Interviewer: A proline in a target loop touches both helices of an 87-residue minibinder. The target is a probable bacterial nicotinate-nucleotide pyrophosphorylase (carboxylating).

Its sequence: MSPVFDESERRAALELIHLALNEDLADRGDLTTAAIIPPSAQGAVSIVARRPGIVSGLPIVPLVFQKVDPQVRVELQVADGDRVDRGTVTAVLTGSTRSLLIGERTALNFLTHLSGVASLTRKFVDLAHGTRAKILDTRKTLPGWRALEKYAVRCGGGVNHRMGLYDGVLIKDNHLAAWIGLEDRPTLREAVTRARTTSPAGVTIEVEVDSLAQLQDVLQAAPDIVLLDNMPPDMMREAIALRDQQAPQVRLEASGSVTLDSVAAIAATGVDRISIGALTHSAPALDLAFDWGALA

The starting binder: MSRRLRKALRILRYLLRRLRENGGDASKLSIDDLKWVINIFDDDDDDETEDEERRSAEMHDALKAVYADPSLSFLEKLERMQRLVDQ

Modelled complex:
Amino acid sequence: MSPVFDESERRAALELIHLALNEDLADRGDLTTAAIIPPSAQGAVSIVARRPGIVSGLPIVPLVFQKVDPQVRVELQVADGDRVDRGTVTAVLTGSTRSLLIGERTALNFLTHLSGVASLTRKFVDLAHGTRAKILDTRKTLPGWRALEKYAVRCGGGVNHRMGLYDGVLIKDNHLAAWIGLEDRPTLREAVTRARTTSPAGVTIEVEVDSLAQLQDVLQAAPDIVLLDNMPPDMMREAIALRDQQAPQVRLEASGSVTLDSVAAIAATGVDRISIGALTHSAPALDLAFDWGALA
Amino acid sequence: MSRRLRKALRILRYLLRRLRENGGDASKLSIDDLKWVINIFDDDDDDETEDEERRSAEMHDALKAVYADPSLSFLEKLERMQRLVDQ
Repeated sequence: MSPVFDESERRAALELIHLALNEDLADRGDLTTAAIIPPSAQGAVSIVARRPGIVSGLPIVPLVFQKVDPQVRVELQVADGDRVDRGTVTAVLTGSTRSLLIGERTALNFLTHLSGVASLTRKFVDLAHGTRAKILDTRKTLPGWRALEKYAVRCGGGVNHRMGLYDGVLIKDNHLAAWIGLEDRPTLREAVTRARTTSPAGVTIEVEVDSLAQLQDVLQAAPDIVLLDNMPPDMMREAIALRDQQAPQVRLEASGSVTLDSVAAIAATGVDRISIGALTHSAPALDLAFDWGALA
Repeated sequence: MSRRLRKALRILRYLLRRLRENGGDASKLSIDDLKWVINIFDDDDDDETEDEERRSAEMHDALKAVYADPSLSFLEKLERMQRLVDQ
């Protein structure tokens, strides 16, 4: 199924397009295009993939050109989430040559970045194939880009973790270390219970543990998810056995030190979820480009 | 103690526990388990200062050297890594 690009993604894209076009054009516009390209020139270009990958961000291309010149016609040839190869035409654009040049880099900046996130996500998803594990993102996103980057994770076949601090509870040891109160500092188990009683109904309660002893303790409070921080696969198997015995409804999530080299072994342990910060903070761009010569 | 050092020590303690449970027989432990210690110091951590980041890079290099040394047994690698992290 193609991932949904809906109003939240559209709103985030429009805000970022405004910033991107403003930084590129400022008050003086595109000096090179104004000097070289006749105002009457019309053209057509293709957006082509130069490397294999998963495309994400195609709905943003017409949004860019709606701001630059709504007379530019954008025809999408593939859908977000589709696998592409070198030479795959993803979109065809026709209109004013000046407008095509002005919007080129902005459109490609969104498309290459988001396709990079989707492509890296798909590599992890493929390595977890045949297991129950879901590949998830994190909050380690570029400021302002979270909605689009997490959309790109969905395009790659991943699942979104909480969208922000407002969207779920994740108790870490730093929350307990920051405890300031007249009462004794709560244990992780007590913190889970408190979060359940004080949070709105239906909010997911997740707690991070870094030892099997902590896991055994927090399972008694029946969190929705326990995050296993930097646990080797054998330790994860012990964690899964404890969960199966004591609280089989609790989901286990692996996080920390997850790489393309380690994810298959992690997924094979039987964990339910694997969260990976690198999906959104370390994904290389997918090489897509305007191909001006192919349509001459 | 830094956050990375605490995480590394927890993994090392787990591996030592497994070794004791096996009567000192390392054959039931994977050399790949030592990579998890090394990877702690290569992982991004937003909470580190620049000085801590430099020390993490130095620790990462030192741990990689111990891991790659073919003259060390699994136990010797484990003990060397523990000494590096615990100093």

Designer: That proline is target P232. Every structure and binding change here is a computed prediction, not an observation.

Interviewer: Is the binder's R18E+D44L expected to raise or lower affinity?

Designer: It is expected to lower it. R18, in helix 1, forms a salt bridge with target D234, so glutamate there plausibly brings repulsion. Loop residue D44 only grazes the target. The variant has no reliable pose, so the explanation is tentative.

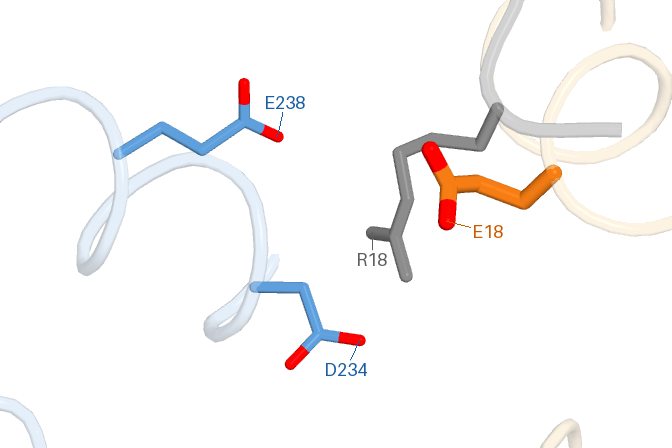
R18E near target D234 and E238, with the old side chain gray, the new one orange and target residues blue. Here and below, any dashes link polar atoms that lie close in one sampled model; some don't hold up in repeat predictions, and the text doesn't count them.

Interviewer: Is I11V+Y14W bad news?

Designer: No, predicted binding rises, making this the baseline. In helix 1, the smaller valine still meets target P232. Tryptophan gives up tyrosine's hydrogen bonds but spreads across target P232, D234, M235 and E238. That broader surface may help, though neither substitution is tested alone.

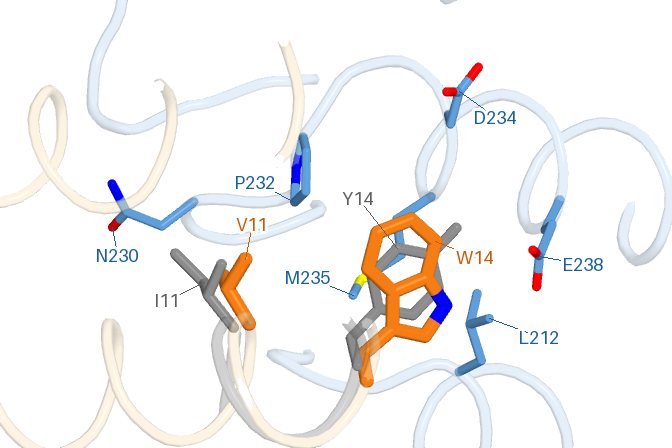
Y14W and I11V beside target P232, D234, M235 and E238.

Interviewer: Will the target be bound less tightly after W36F?

Designer: No, more tightly in the model, so it stays. This helix 2 ring still lies against target N230 through P233 and S257, while losing a backbone hydrogen bond and touching fewer residues. Perhaps it seats more easily, but the contacts leave the gain unexplained.

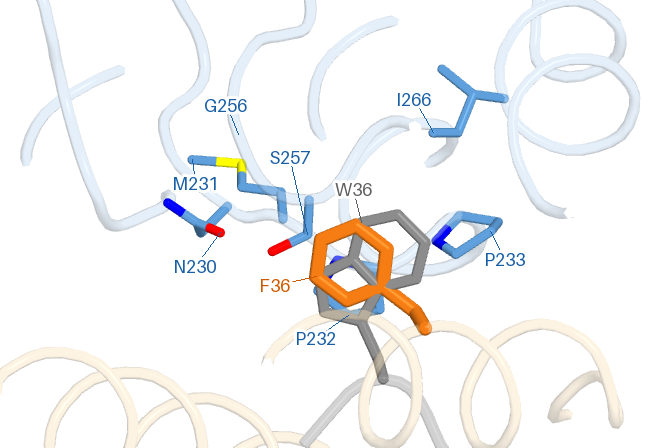
W36F against target N230 through P233 and S257.

Interviewer: With K28E+D32Y, is binding tightened or loosened?

Designer: Loosened, going by the prediction. Loop position 28 skims target D234 either way, but now carries a like charge. In helix 2, tyrosine keeps the aspartate's contact with target A265 and loses P233. Either change could be responsible.

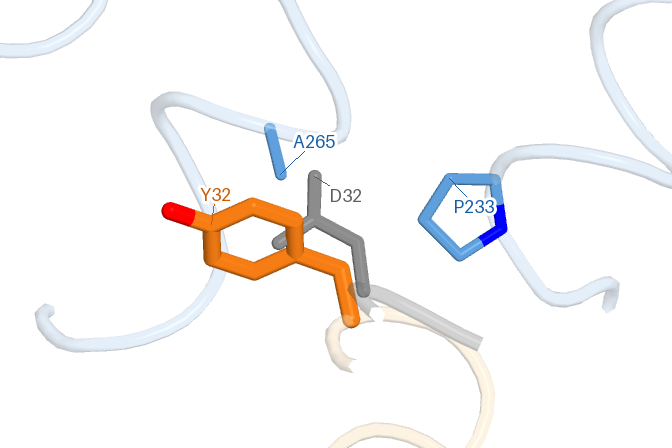
D32Y beside target P233 and A265.

Interviewer: True or false: K35N+D44P changes binding very little.

Designer: False; predicted binding improves, and both carry forward. In helix 2, asparagine hydrogen-bonds to target D261 where lysine had no lasting partner. Proline rests against target S282 and may stiffen the binder's loop. Binder N39 also picks up target T259 and S262.

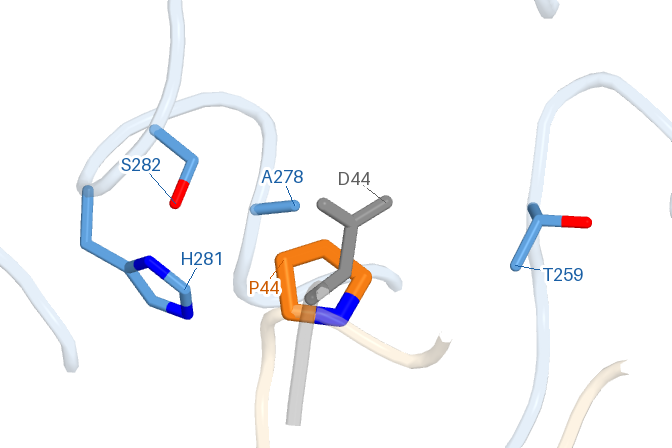
D44P near target A278, H281 and S282.

Interviewer: How would you characterise K7M+V11L+N35H?

Designer: As very unfavourable in the prediction. Positions 7 and 11 still touch target N230 and P232, but histidine loses the hydrogen bond to D261, and binder R10 lets go of target D229. Those polar losses may matter, as might removing a positive charge near acidic residues.

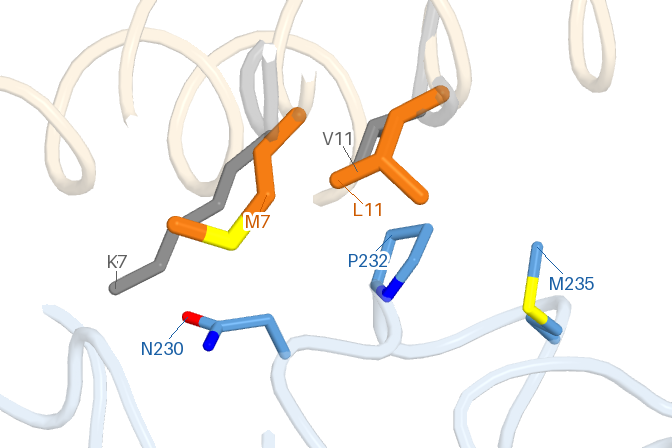
V11L and K7M beside target N230, P232 and M235.

Interviewer: Should R18F+P44V+D45S enhance or reduce affinity?

Designer: The model reduces it sharply. Phenylalanine touches target E238 but cannot keep arginine's salt bridge, and valine meets H281 instead of S282. The binder's loop residue D45 hydrogen-bonds to target K140, G277, A278 and H281, whereas serine holds nothing steadily, suggesting a lost anchor.

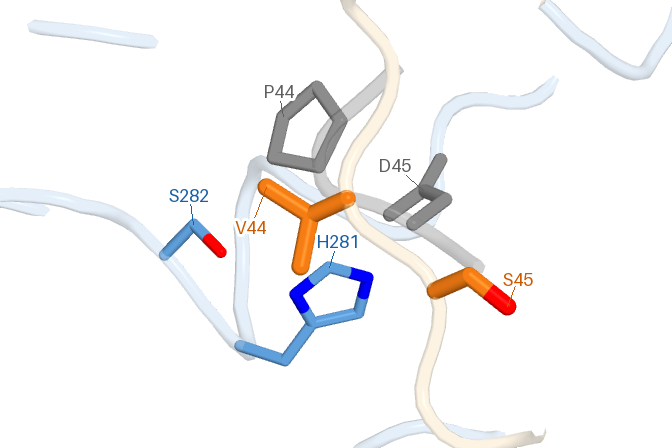
D45S and P44V near target H281 and S282, with the old binder overlaid on the new pose.

Interviewer: Does W14M+R18K+K28R spell trouble?

Designer: Yes, predicted binding suffers badly. Of tryptophan's partners, target L212, D234, M235 and E238, methionine retains only M235. Lysine preserves the E238 salt bridge with less contact, and R28 remains peripheral. Losing the broad ring is a likely contributor.

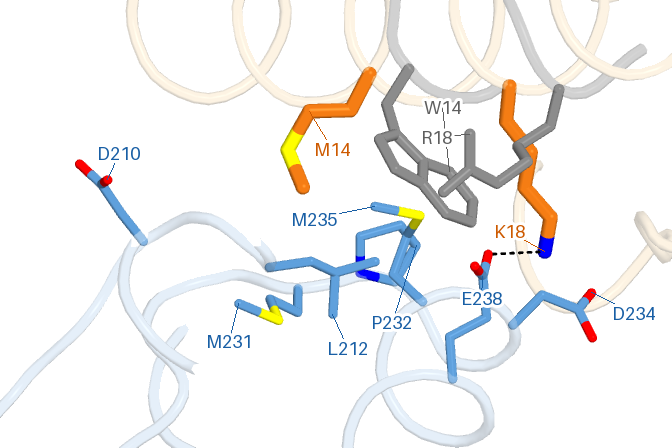
W14M and R18K by target L212, D234, M235 and E238.

Interviewer: Is the grip weaker after K7R+R10Q+D45Y?

Designer: Yes, it is predicted to be much weaker. R7 gains salt bridges to target D210 and D229, but glutamine drops R10's hold on those same residues. Tyrosine merely leans on target H281, without D45's hydrogen bonds. The new bridges apparently cannot compensate.

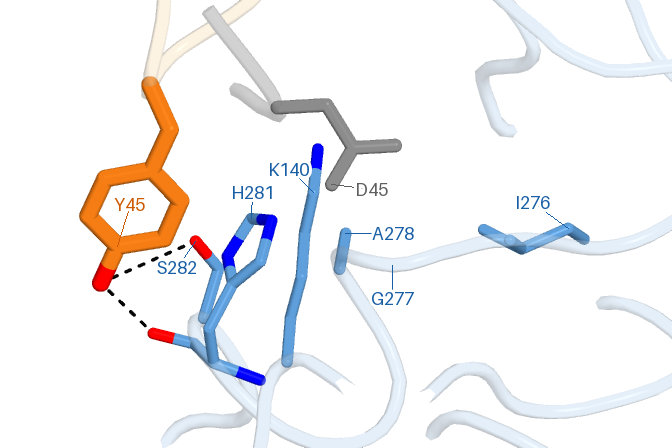
D45Y near target K140, G277, A278 and H281.

Interviewer: Does L29M+D33S+I38V tighten or loosen binding?

Designer: It tightens in the model and becomes the baseline. D33, in helix 2, puts a negative charge beside target D234. Serine removes that charge, keeps the backbone hydrogen bond and adds one to the side chain, a plausible source of the gain. Loop position 29 eases away from D234, and position 38 has no steady contact either way.

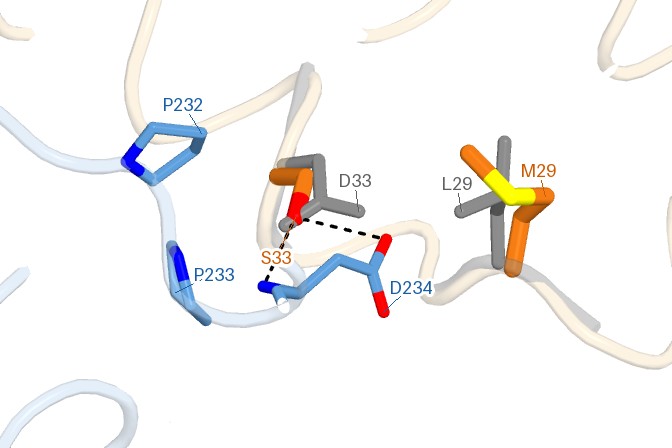
D33S and L29M beside target P232, P233 and D234.

Interviewer: True or false: R10F+R18K+D42H makes little difference.

Designer: False; computed binding deteriorates. Phenylalanine trades a hydrogen bond to target D210's backbone for contact with M235. Lysine again keeps the E238 bridge with less contact, and histidine, in helix 2, settles against T259. Binder D43 also releases target S257, so the cause may be shared.

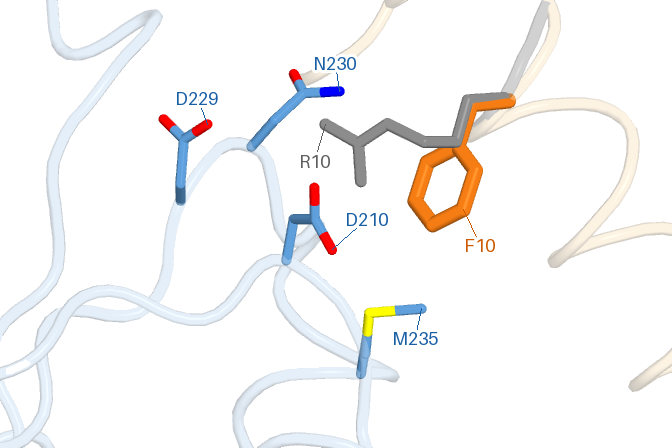
R10F near target D210 and M235.

Interviewer: What is the effect of V11K+P44D?

Designer: Strongly unfavourable, by prediction. Lysine leaves target P232 for D210, D229 and M235, while aspartate loses proline's light contacts. The pose shifts, and binder K7, R10 and S30 lose their previous holds. A long, charged side chain may fit poorly at 11.

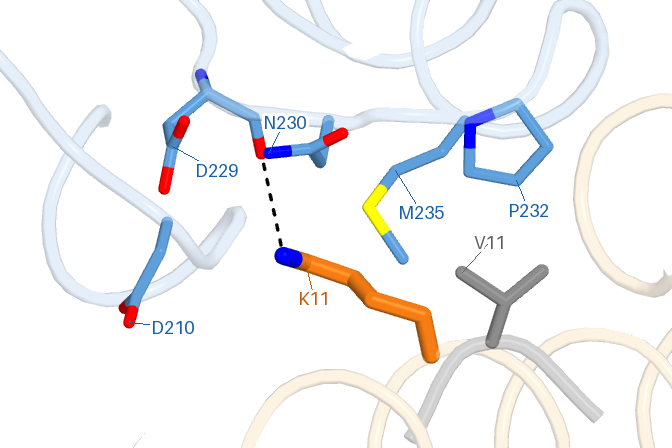
V11K among target D210, D229, P232 and M235.

Interviewer: Is V11W+D43Q expected to raise or lower affinity?

Designer: It is expected to lower it greatly. Tryptophan keeps target P232 and adds N230 and M235, but glutamine loses the loop aspartate's hydrogen bond to the S257 backbone. Binder D45 also loses its salt bridge with target K140. The bulky ring might disturb the fit, or the loop may suffer on its own.

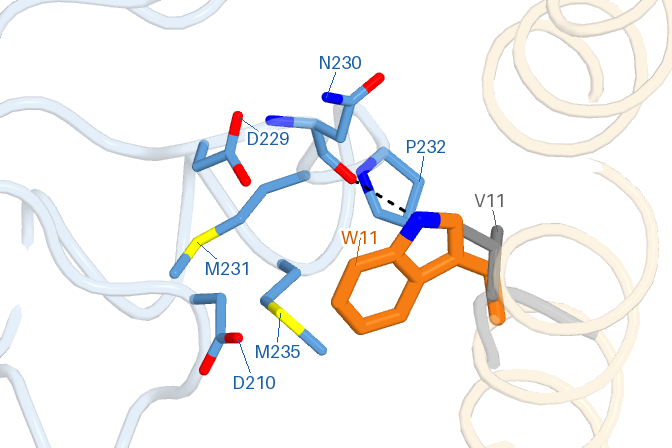
V11W against target N230, P232 and M235.

Interviewer: Is L15E+D43S bad news?

Designer: Yes, modelled binding falls steeply. In helix 1, glutamate replaces a lightly touching leucine and brings a like charge near target D234. Serine, like glutamine, fails to hold S257. Repulsion and a lost anchor could both contribute.

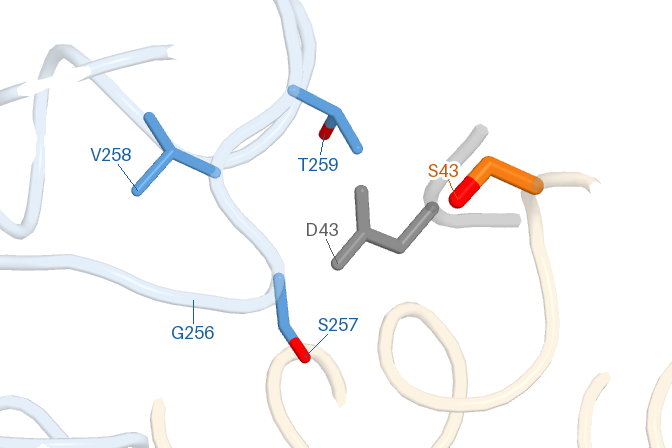
D43S near target G256 through T259.

Interviewer: Which design comes out best?

Designer: The one carrying I11V+Y14W+L29M+D33S+K35N+W36F+I38V+D44P. It is predicted to bind far better than the start, with a confidently modelled interface.

Its sequence: MSRRLRKALRVLRWLLRRLRENGGDASKMSIDSLNFVVNIFDDPDDDETEDEERRSAEMHDALKAVYADPSLSFLEKLERMQRLVDQ

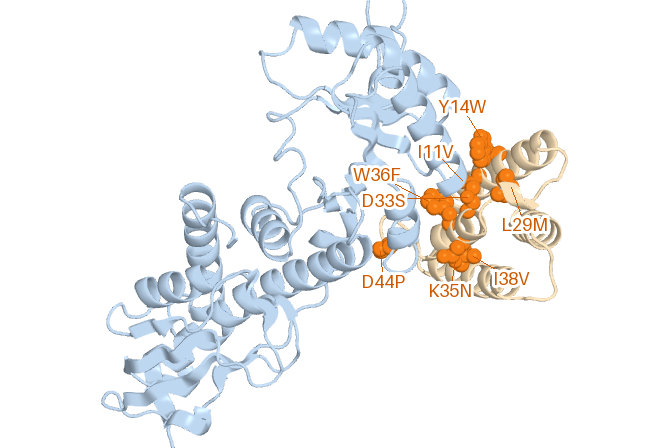
The final complex, with the target pale blue, the binder pale orange and side chains that differ from the start as orange spheres.

Interviewer: What does this target want from a binder?

Designer: Most substitutions come in groups, so single-position preferences are largely inferred. The predictions favour a hydrophobic centre: small V11 and aromatic F36 against target P232, with broad W14 over M235. Only phenylalanine's advantage over tryptophan at 36 is shown in isolation.

Around that centre, they favour basic K7, R10 and R18 facing the target's acidic surface, and neutral hydrogen bonders: S33 for target D234, and N35 and N39 for D261. In the binder's loop, they favour P44 flanked by aspartates, D43 holding target S257 and D45 holding K140, G277 and H281.

They argue against negative charge near target D234, larger side chains at binder position 11, losing the ring at 14, and replacing D43 or D45.